# Mutating a minibinder against a Streptomyces RidA family protein

The target was a RidA family protein from an unclassified Streptomyces.

Target sequence: MTEKITRINPGELHATPGYHHVTVVESGRTAHLAGQCPLDRNGGLVGAGSFEEQTDQVAANALTALAAVGAGPHHVVRSVIYVRSDDREALATVWTRLTTSALSPAFTTASTLLGVAQLGFPGQLVEVDLTATLPD

Starting binder: DKELEKQYEAVEAIKEYLEEHGAESGYSEDTLEYMRNLIKSFLWLYDKGFDDQAKVIFAALEKAVASN

Co-folded model of the target and the binder:
């Protein structure tokens, strides 16, 4: 096997909704993205009060950040998704929005989805933290 | 935005070319996969009205196309 990125779901672990329990990267430089927030170019919050609108902005920002280093969402090997809510339906909404967006390949490797009490910017409901392996 | 509309048309043309001729194009499989993801990213951003981000993705696509 010569694949750079290997996705593994051992049969002894539960079935996953698209992500993989283990992702192995054989080689290459690593890009660590800062957590992507639902802010526009000028730092203004986009989609106040809306999980869906904030998720779309975060996805757009993540795609832009990946492109800046010559990467696409399919180069993402680790993701952490933060949602400001104690309601699992909000978490499901954000997950579904991300996995039906152009960023969706990012969530096929190792992934973590969390509800949190707060995020760093006023009004922020969503943050996505990505790690990518860069193409040669 | 006339620049963005020209970019949209170019992206659709590149998409159609890769669908019909990608395997014989001379691009590596890694480059083809990257271009397909850039095309999907551009179209999603364009559809959602993320105009500036779409232009960034288009520039990345141009660079990938030129890498052959």
């Amino acid at each position: 096997m010569t694949e750079k990125i290997t996705r593994i779901n051992p049969g002894e672990l539960h079935a996953t909704p698209g992500y993989h329990h283990v992702t192995v990267v054989e080689s290459g430089r690593t890009a660590h993205l800062a957590g992507q927030c639902p802010l526009d170019r000028n730092g203004g919050l986009v989609g106040a009060g809306s999980f869906e609108e904030q998720t779309d902005q975060v996805a757009a920002n993540a795609l832009t950040a990946l492109a800046a280093v010559g990467a696409g969402p399919h180069h993402v090997v680790r993701s952490v998704i933060y949602v400001r809510s104690d309601d699992r339906e909000a978490l499901a909404t954000v997950w579904t929005r991300l996995t039906t967006s152009a960023l969706s390949p990012a969530f096929t490797t190792a992934s973590t989805l969390l509800g949190v009490a707060q995020l760093g910017f006023p009004g922020q409901l969503v943050e996505v933290d990505l790690t990518a392996t860069l193409p040669d | 935005d006339k620049e963005l509309e020209k970019q949209y048309e170019a992206v659709e043309a590149i998409k159609e070319y890769l669908e019909e001729h990608g395997a014989e194009s001379g691009y590596s499989e890694d480059t083809l996969e990257y271009m397909r993801n850039l095309i999907k990213s551009f179209l999603w951003l364009y559809d959602k009205g993320f105009d500036d981000q779409a232009k960034v993705i288009f520039a990345a696509l141009e660079k990938a196309v030129a890498s052959n």

All structures and effects on binding described here came from computational prediction, not from laboratory measurement.

## 1. E33P + Y34Q + F50W + I57L

On the binder's second helix, Glu33 touched target His74, while Tyr34 covered target Gly70, Ala71, Gly72, His74 and His75 and hydrogen-bonded to Gly70's backbone. The binder's loop residue Phe50 lay against target Asp56, Gln57 and Ala60, and its third-helix Ile57 met target Leu63.

Predicted binding after these mutations was far weaker than for the parent sequence, the best design so far, which was kept until a variant beat it. No reliable pose emerged. Proline may have distorted the helix.

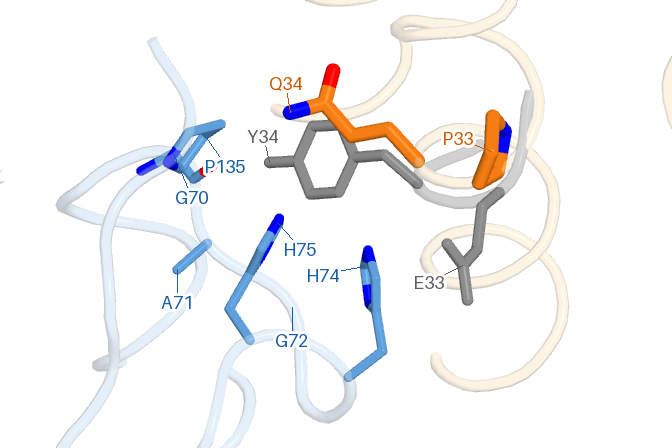
Y34Q + E33P overlaid on the parent pose near target Gly70 to Gly72, His74 and His75, with old side chains gray, new ones orange and target residues blue. Each close-up shows one of several predicted models, with close polar atoms joined by dashes; the discussion ignores those that don't recur across predictions.

## 2. E33Q + K48S

Binder Glu33 rested on target His74, and second-helix Lys48 formed a salt bridge with target Asp56, despite lying near the like-charged Arg97. In this variant, the predicted bond with the target was much weaker. The binder shifted, leaving Gln33 without steady contact and Ser48 grazing target Arg88. Losing the salt bridge plausibly removed an anchor.

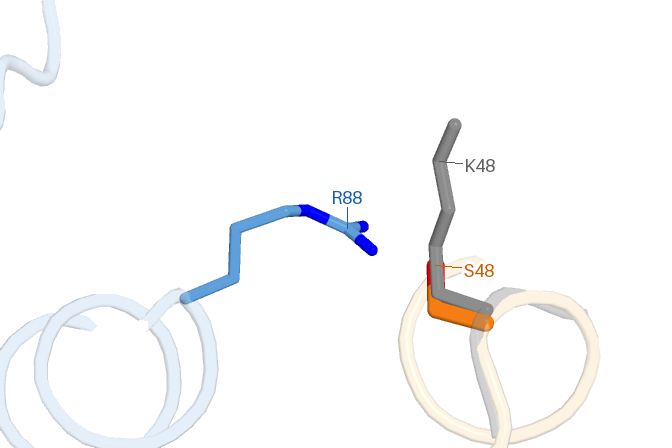
K48S near target Arg88, with the old binder overlaid on the new pose.

## 3. Y34E + V56P

Binder Tyr34 covered the target's Gly70 loop, and third-helix Val56 touched target Thr64. These mutations produced far looser predicted binding. Pro56 still reached Thr64 and binder Gln53 gained a hydrogen bond to target Asn61, but Glu34 made no lasting contact. Losing the ring and placing proline in a helix could both have hurt.

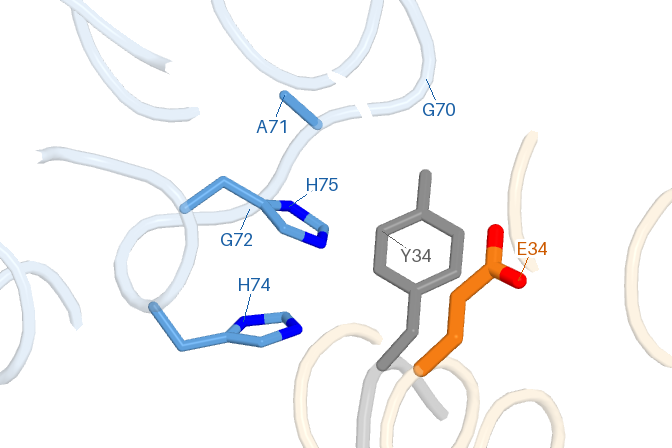
Y34E beside target Gly70 to Gly72, His74 and His75.

## 4. E33D + S41G + K48Q + D52S

Binder Glu33, Ser41 and Lys48 contacted target His74, Leu63 and Asp56 respectively, while binder Asp52 brushed target Arg41. Binding afterwards was predicted to be weaker. In a different pose, Gly41 made a backbone hydrogen bond with target Pro17, Gln48 bonded to target Arg88, and Asp33 and Ser52 lacked stable contacts. The new bonds apparently could not replace the original interface.

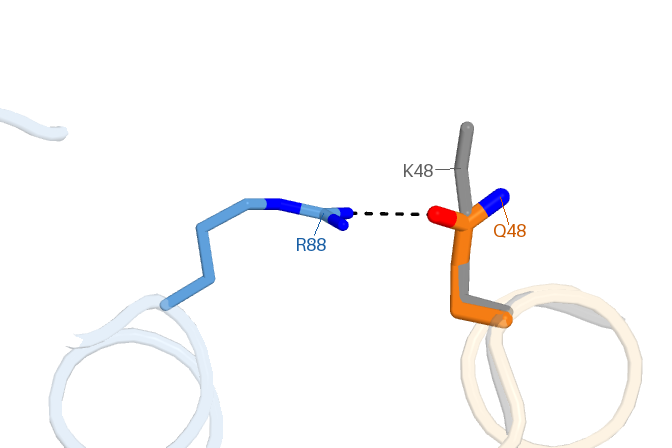
K48Q near target Arg88, with the old binder overlaid on the new pose.

## 5. W44V + F50T

Binder Trp44, on the second helix, spanned target Asp56, Ala59, Ala60, Leu63, Ser101 and Ala102, with binder Phe50 sharing Asp56 and Ala60. The variant's modelled bond with the target was much weaker, and its placement was uncertain. Valine was probably too small to cover the tryptophan's patch.

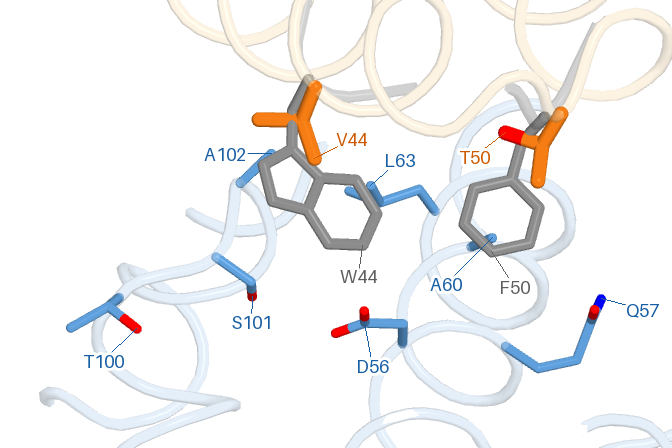
W44V + F50T overlaid on the parent pose near target Asp56, Gln57, Ala60 and Leu63.

## 6. Y8K + N37S + L38D + S41N

Binder Tyr8 and Leu38 had no steady target contacts. Binder Asn37 touched target Pro73 and hydrogen-bonded to His74, and binder Ser41 met target Leu63. The mutations produced looser predicted binding. Ser37 kept the hydrogen bond and Asn41 touched Leu63 and Pro73, but binder Tyr34 lost target Gly72. These modest changes did not clearly explain the result.

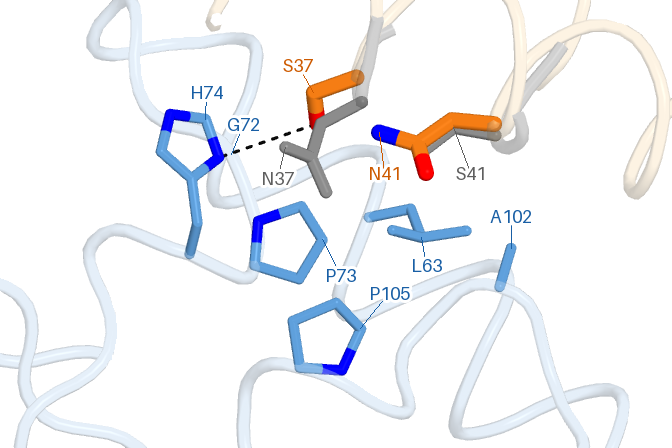
N37S + S41N beside target Leu63, Pro73 and His74.

## 7. K40R + L45A + F50L + V56I

Binder Lys40 skimmed target Ala102, and binder Leu45 sat against target Ala60 and Leu63. Binder Phe50 also reached Ala60, while Val56 met target Thr64. Predicted binding was far weaker, with no dependable pose. Shrinking both Leu45 and Phe50 may have left a gap over Ala60.

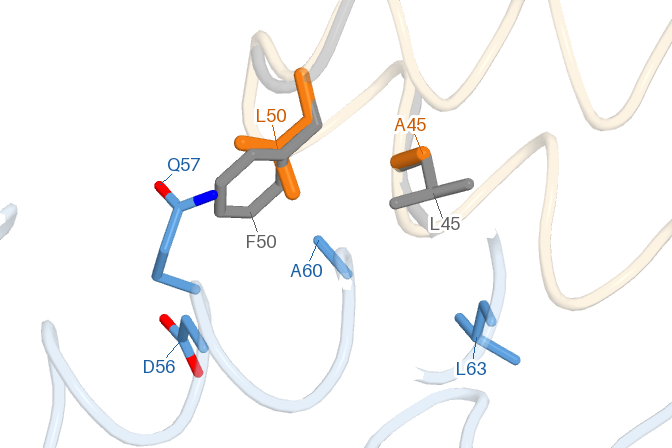
F50L + L45A overlaid on the parent pose near target Asp56, Gln57, Ala60 and Leu63.

## 8. E33G + Y34Q + N37A + K40E

Binder Glu33, Tyr34 and Asn37 surrounded target His74, and binder Lys40 grazed target Ala102. In this variant, the computed bond was much weaker. Gln34 kept the hydrogen bond to target Gly70 without the ring's packing, and the other new residues made only glancing contacts. That bond alone seemed insufficient to hold this region.

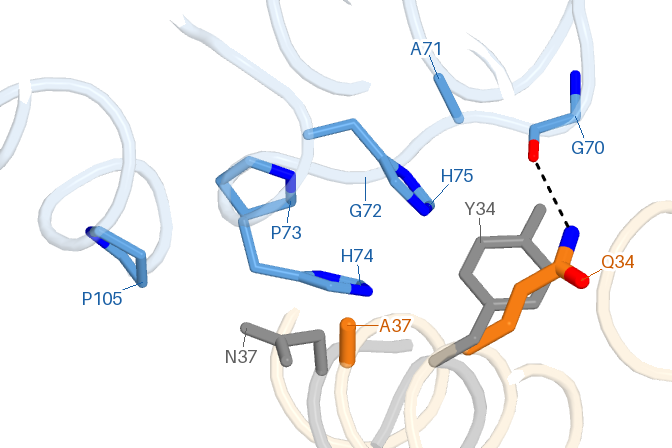
Y34Q + N37A beside target Gly70 to His75.

## 9. Y34S + L45F + D52L + Q53H

Binder Tyr34 covered the target's Gly70 loop, binder Leu45 and Gln53 touched target Ala60, and binder Asp52 brushed target Arg41. The mutations produced far looser predicted binding and no trustworthy pose. Loss of the tyrosine or crowding around Ala60 might have been responsible.

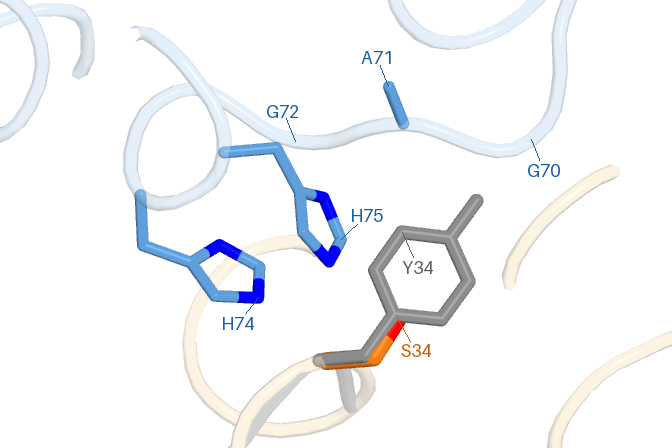
Y34S overlaid on the parent pose near target Gly70 to Gly72, His74 and His75.

## 10. Y34D + V56G

Binder Tyr34 lay across the target's Gly70 loop, and binder Val56 rested on target Thr64. Binding after Y34D + V56G was predicted to be weaker. Asp34 hydrogen-bonded to target His74, while Gly56 lost contact. The polar bond probably repaid only part of the lost packing.

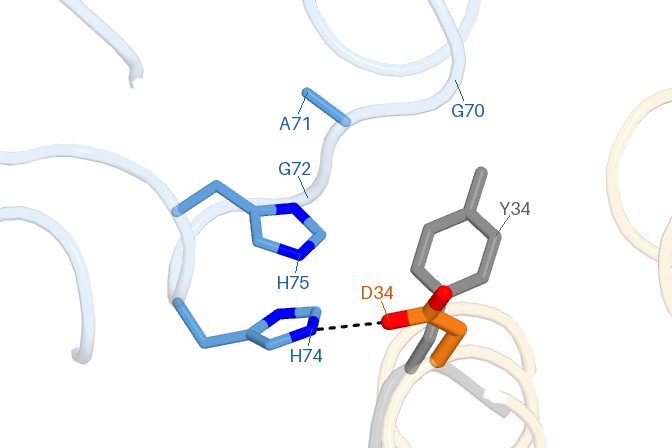
Y34D beside target Gly70 to Gly72, His74 and His75.

## 11. S41A + F50K

Binder Ser41 faced target Leu63, and binder Phe50 lay over target Asp56, Gln57 and Ala60. In this variant, the predicted bond was stronger, so it became the parent sequence.

Ala41 still touched Leu63, and Lys50 hydrogen-bonded to Gln57. Binder Gln53 gained hydrogen bonds to target Gln57, Asn61 and the Ala60 backbone, although binder Leu45 lost Leu63 and Val56 lost target Thr64. Alanine favors helices and suits a nonpolar neighbor, while flexible lysine may have let the polar contacts form. Neither mutation was tested alone.

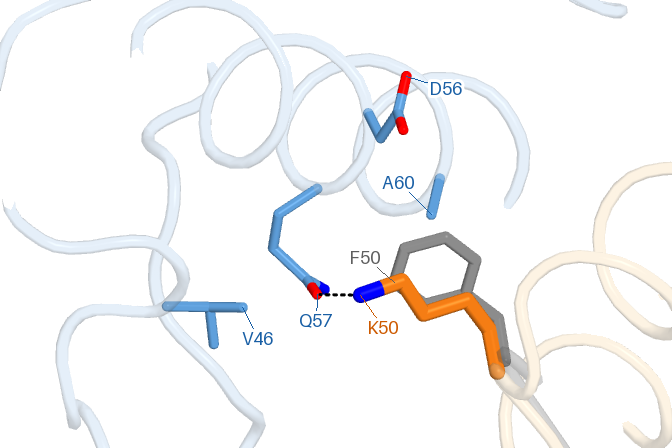
F50K beside target Val46, Asp56, Gln57 and Ala60.

## 12. K40G + K48P + K50P + Q53E

Binder Lys40 skimmed target Ala102, Lys48 paired with target Asp56, and Lys50 bonded to target Gln57. Binder Gln53 hydrogen-bonded to target Gln57, Ala60, Asn61 and Thr64. The mutations produced far looser predicted binding, with no settled pose. The prolines likely strained the backbone while removing two polar anchors.

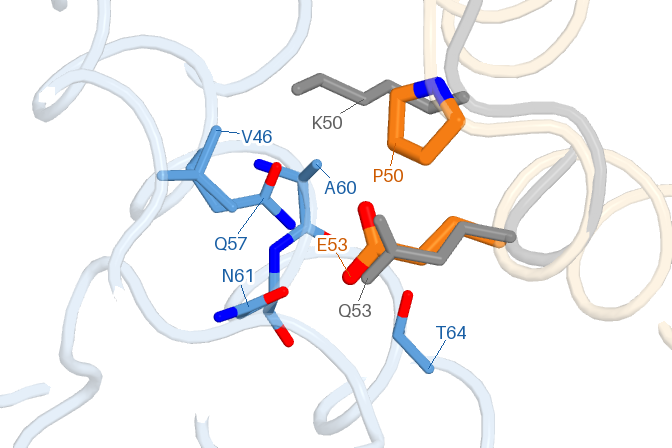
Q53E + K50P overlaid on the parent pose near target Gln57, Ala60, Asn61 and Thr64.

## 13. Y34D + N37P + K50R + Q53R

Binder Tyr34 and Asn37 held the region around target His74, while binder Lys50 and Gln53 bonded to target Gln57. Predicted binding afterwards was much weaker, and the pose was unresolved. Both ends of the interface had changed, and proline probably disrupted the second helix.

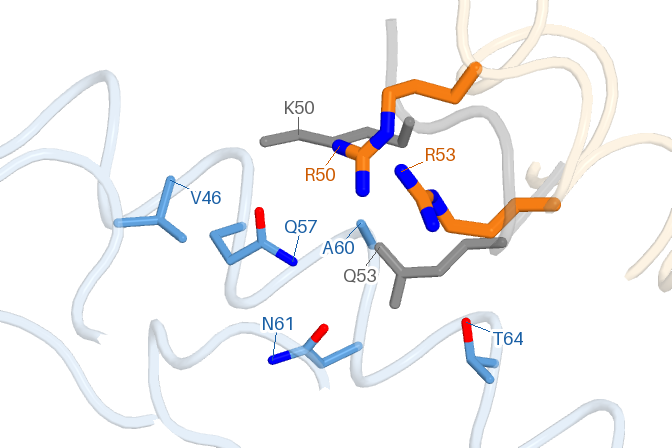
Q53R + K50R overlaid on the parent pose near target Gln57, Ala60, Asn61 and Thr64.

## 14. E33R + Q53L

Binder Glu33 touched target His74, and binder Gln53 supplied a cluster of hydrogen bonds around target Asn61. The variant's modelled bond was far weaker. Arg33 still met His74, but Leu53 merely leaned on target Ala60 and Thr64. Binder Val56 regained Thr64, while Asp52 lost a salt bridge to target Arg41 and Ile57 left target Leu63. Leucine's nonpolar side chain was a likely cause.

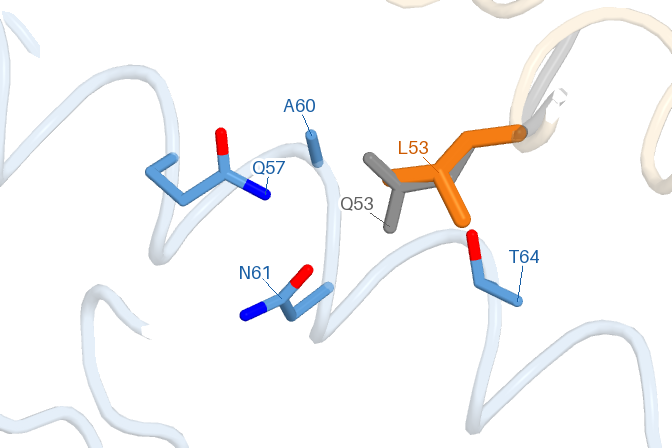
Q53L beside target Gln57, Ala60, Asn61 and Thr64.

## 15. K6R + I14T + D51P + Q53N

Binder Lys6 and Ile14, in the first helix, and Asp51, at the start of the third, had no steady target contacts. Binder Gln53 bonded to target Gln57, Ala60, Asn61 and Thr64. The mutations produced tighter predicted binding, and all were carried into the new parent sequence.

Asn53 kept those hydrogen bonds, binder Lys50 reached target Asp56, and binder Val56 returned to Thr64. The shorter amide may have fitted more closely, and proline can suit a helix's first turn, but their contributions were not separated from the others.

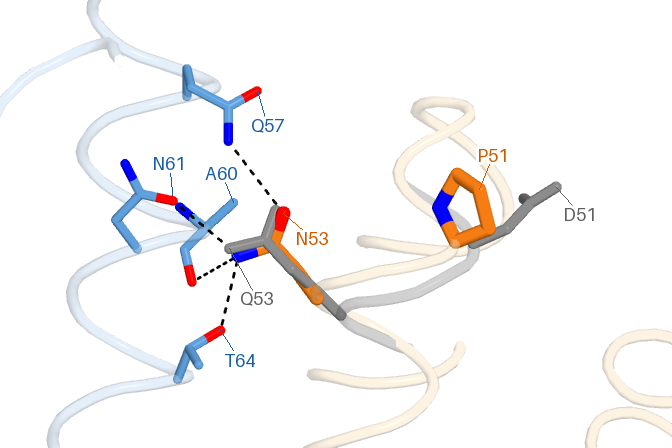
Q53N + D51P near target Gln57, Ala60, Asn61 and Thr64.

## 16. K48N + K50M

Binder Lys48 formed the salt bridge with target Asp56, and binder Lys50 touched target Asp56, Gln57 and Ala60, hydrogen-bonding to Gln57. Binding after K48N + K50M was predicted to be much weaker. Asn48 only grazed Asp56 and target Arg97, Met50 kept the packing without the hydrogen bond, and binder Asp52 lost its bridge to target Arg41. Packing apparently could not replace these polar links.

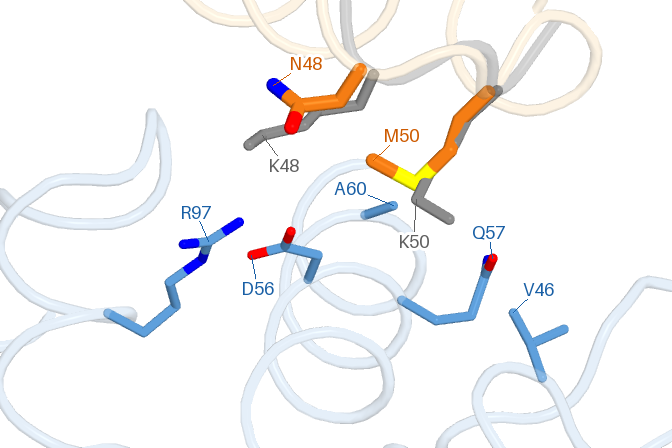
K50M + K48N near target Asp56, Gln57, Ala60 and Arg97.

## 17. E33Y + K50H

Binder Glu33 rested on target His74, and binder Lys50 lay beside target Asp56 while bonding to Gln57. In this variant, the predicted bond was far weaker. Tyr33 still touched His74 and His50 still bonded to Gln57. However, binder Asn37 lost its hydrogen bond to His74 and Lys48 lost Asp56, suggesting that the new rings disturbed their neighbors.

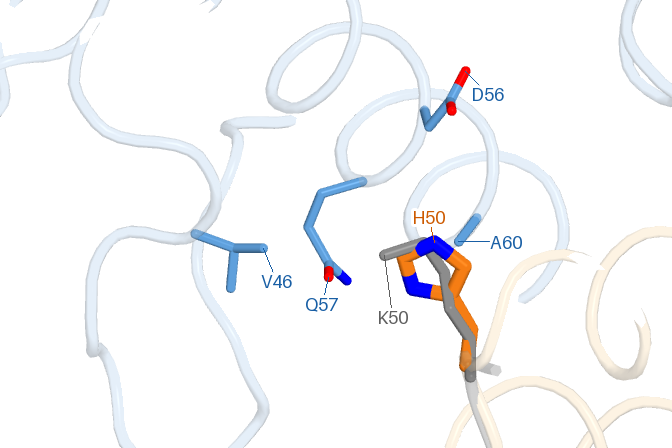
K50H beside target Val46, Asp56, Gln57 and Ala60.

## What the predictions favored

The best design was variant 15, which combined K6R + I14T + S41A + F50K + D51P + Q53N. Its interface was modelled with confidence, and its predicted binding was far stronger than the starting binder's.

Final binder: DKELERQYEAVEATKEYLEEHGAESGYSEDTLEYMRNLIKAFLWLYDKGKPDNAKVIFAALEKAVASN

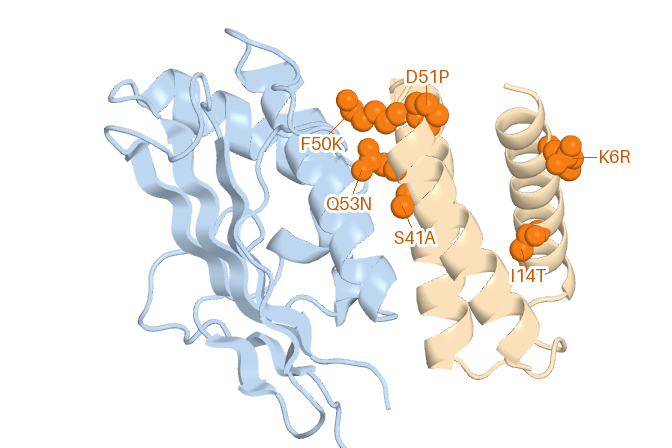
The final complex, with the target pale blue, the binder pale orange and side chains that differ from the start as orange spheres.

Because mutations always came in groups, preferences at single positions remained inferences. The predictions favored broad aromatic side chains at binder Tyr34, over the target's Gly70 loop, and Trp44, over target Ala59, Ala60 and Leu63. Nonpolar binder residues Ala41, Leu45, Val56 and Ile57 completed the packing along target Ala60, Leu63 and Thr64.

Around that core, the predictions favored polar partners: binder Glu33 and Asn37 at target His74, Lys48 at target Asp56, Lys50 at target Gln57, and Asp52 at target Arg41. An amide at binder position 53 suited target Gln57, Asn61, Thr64 and the Ala60 backbone. The changes to avoid were replacing Tyr34 or Trp44 with smaller residues, removing Lys48's charge, exchanging the polar contacts for nonpolar ones, and putting proline at positions that touched the target.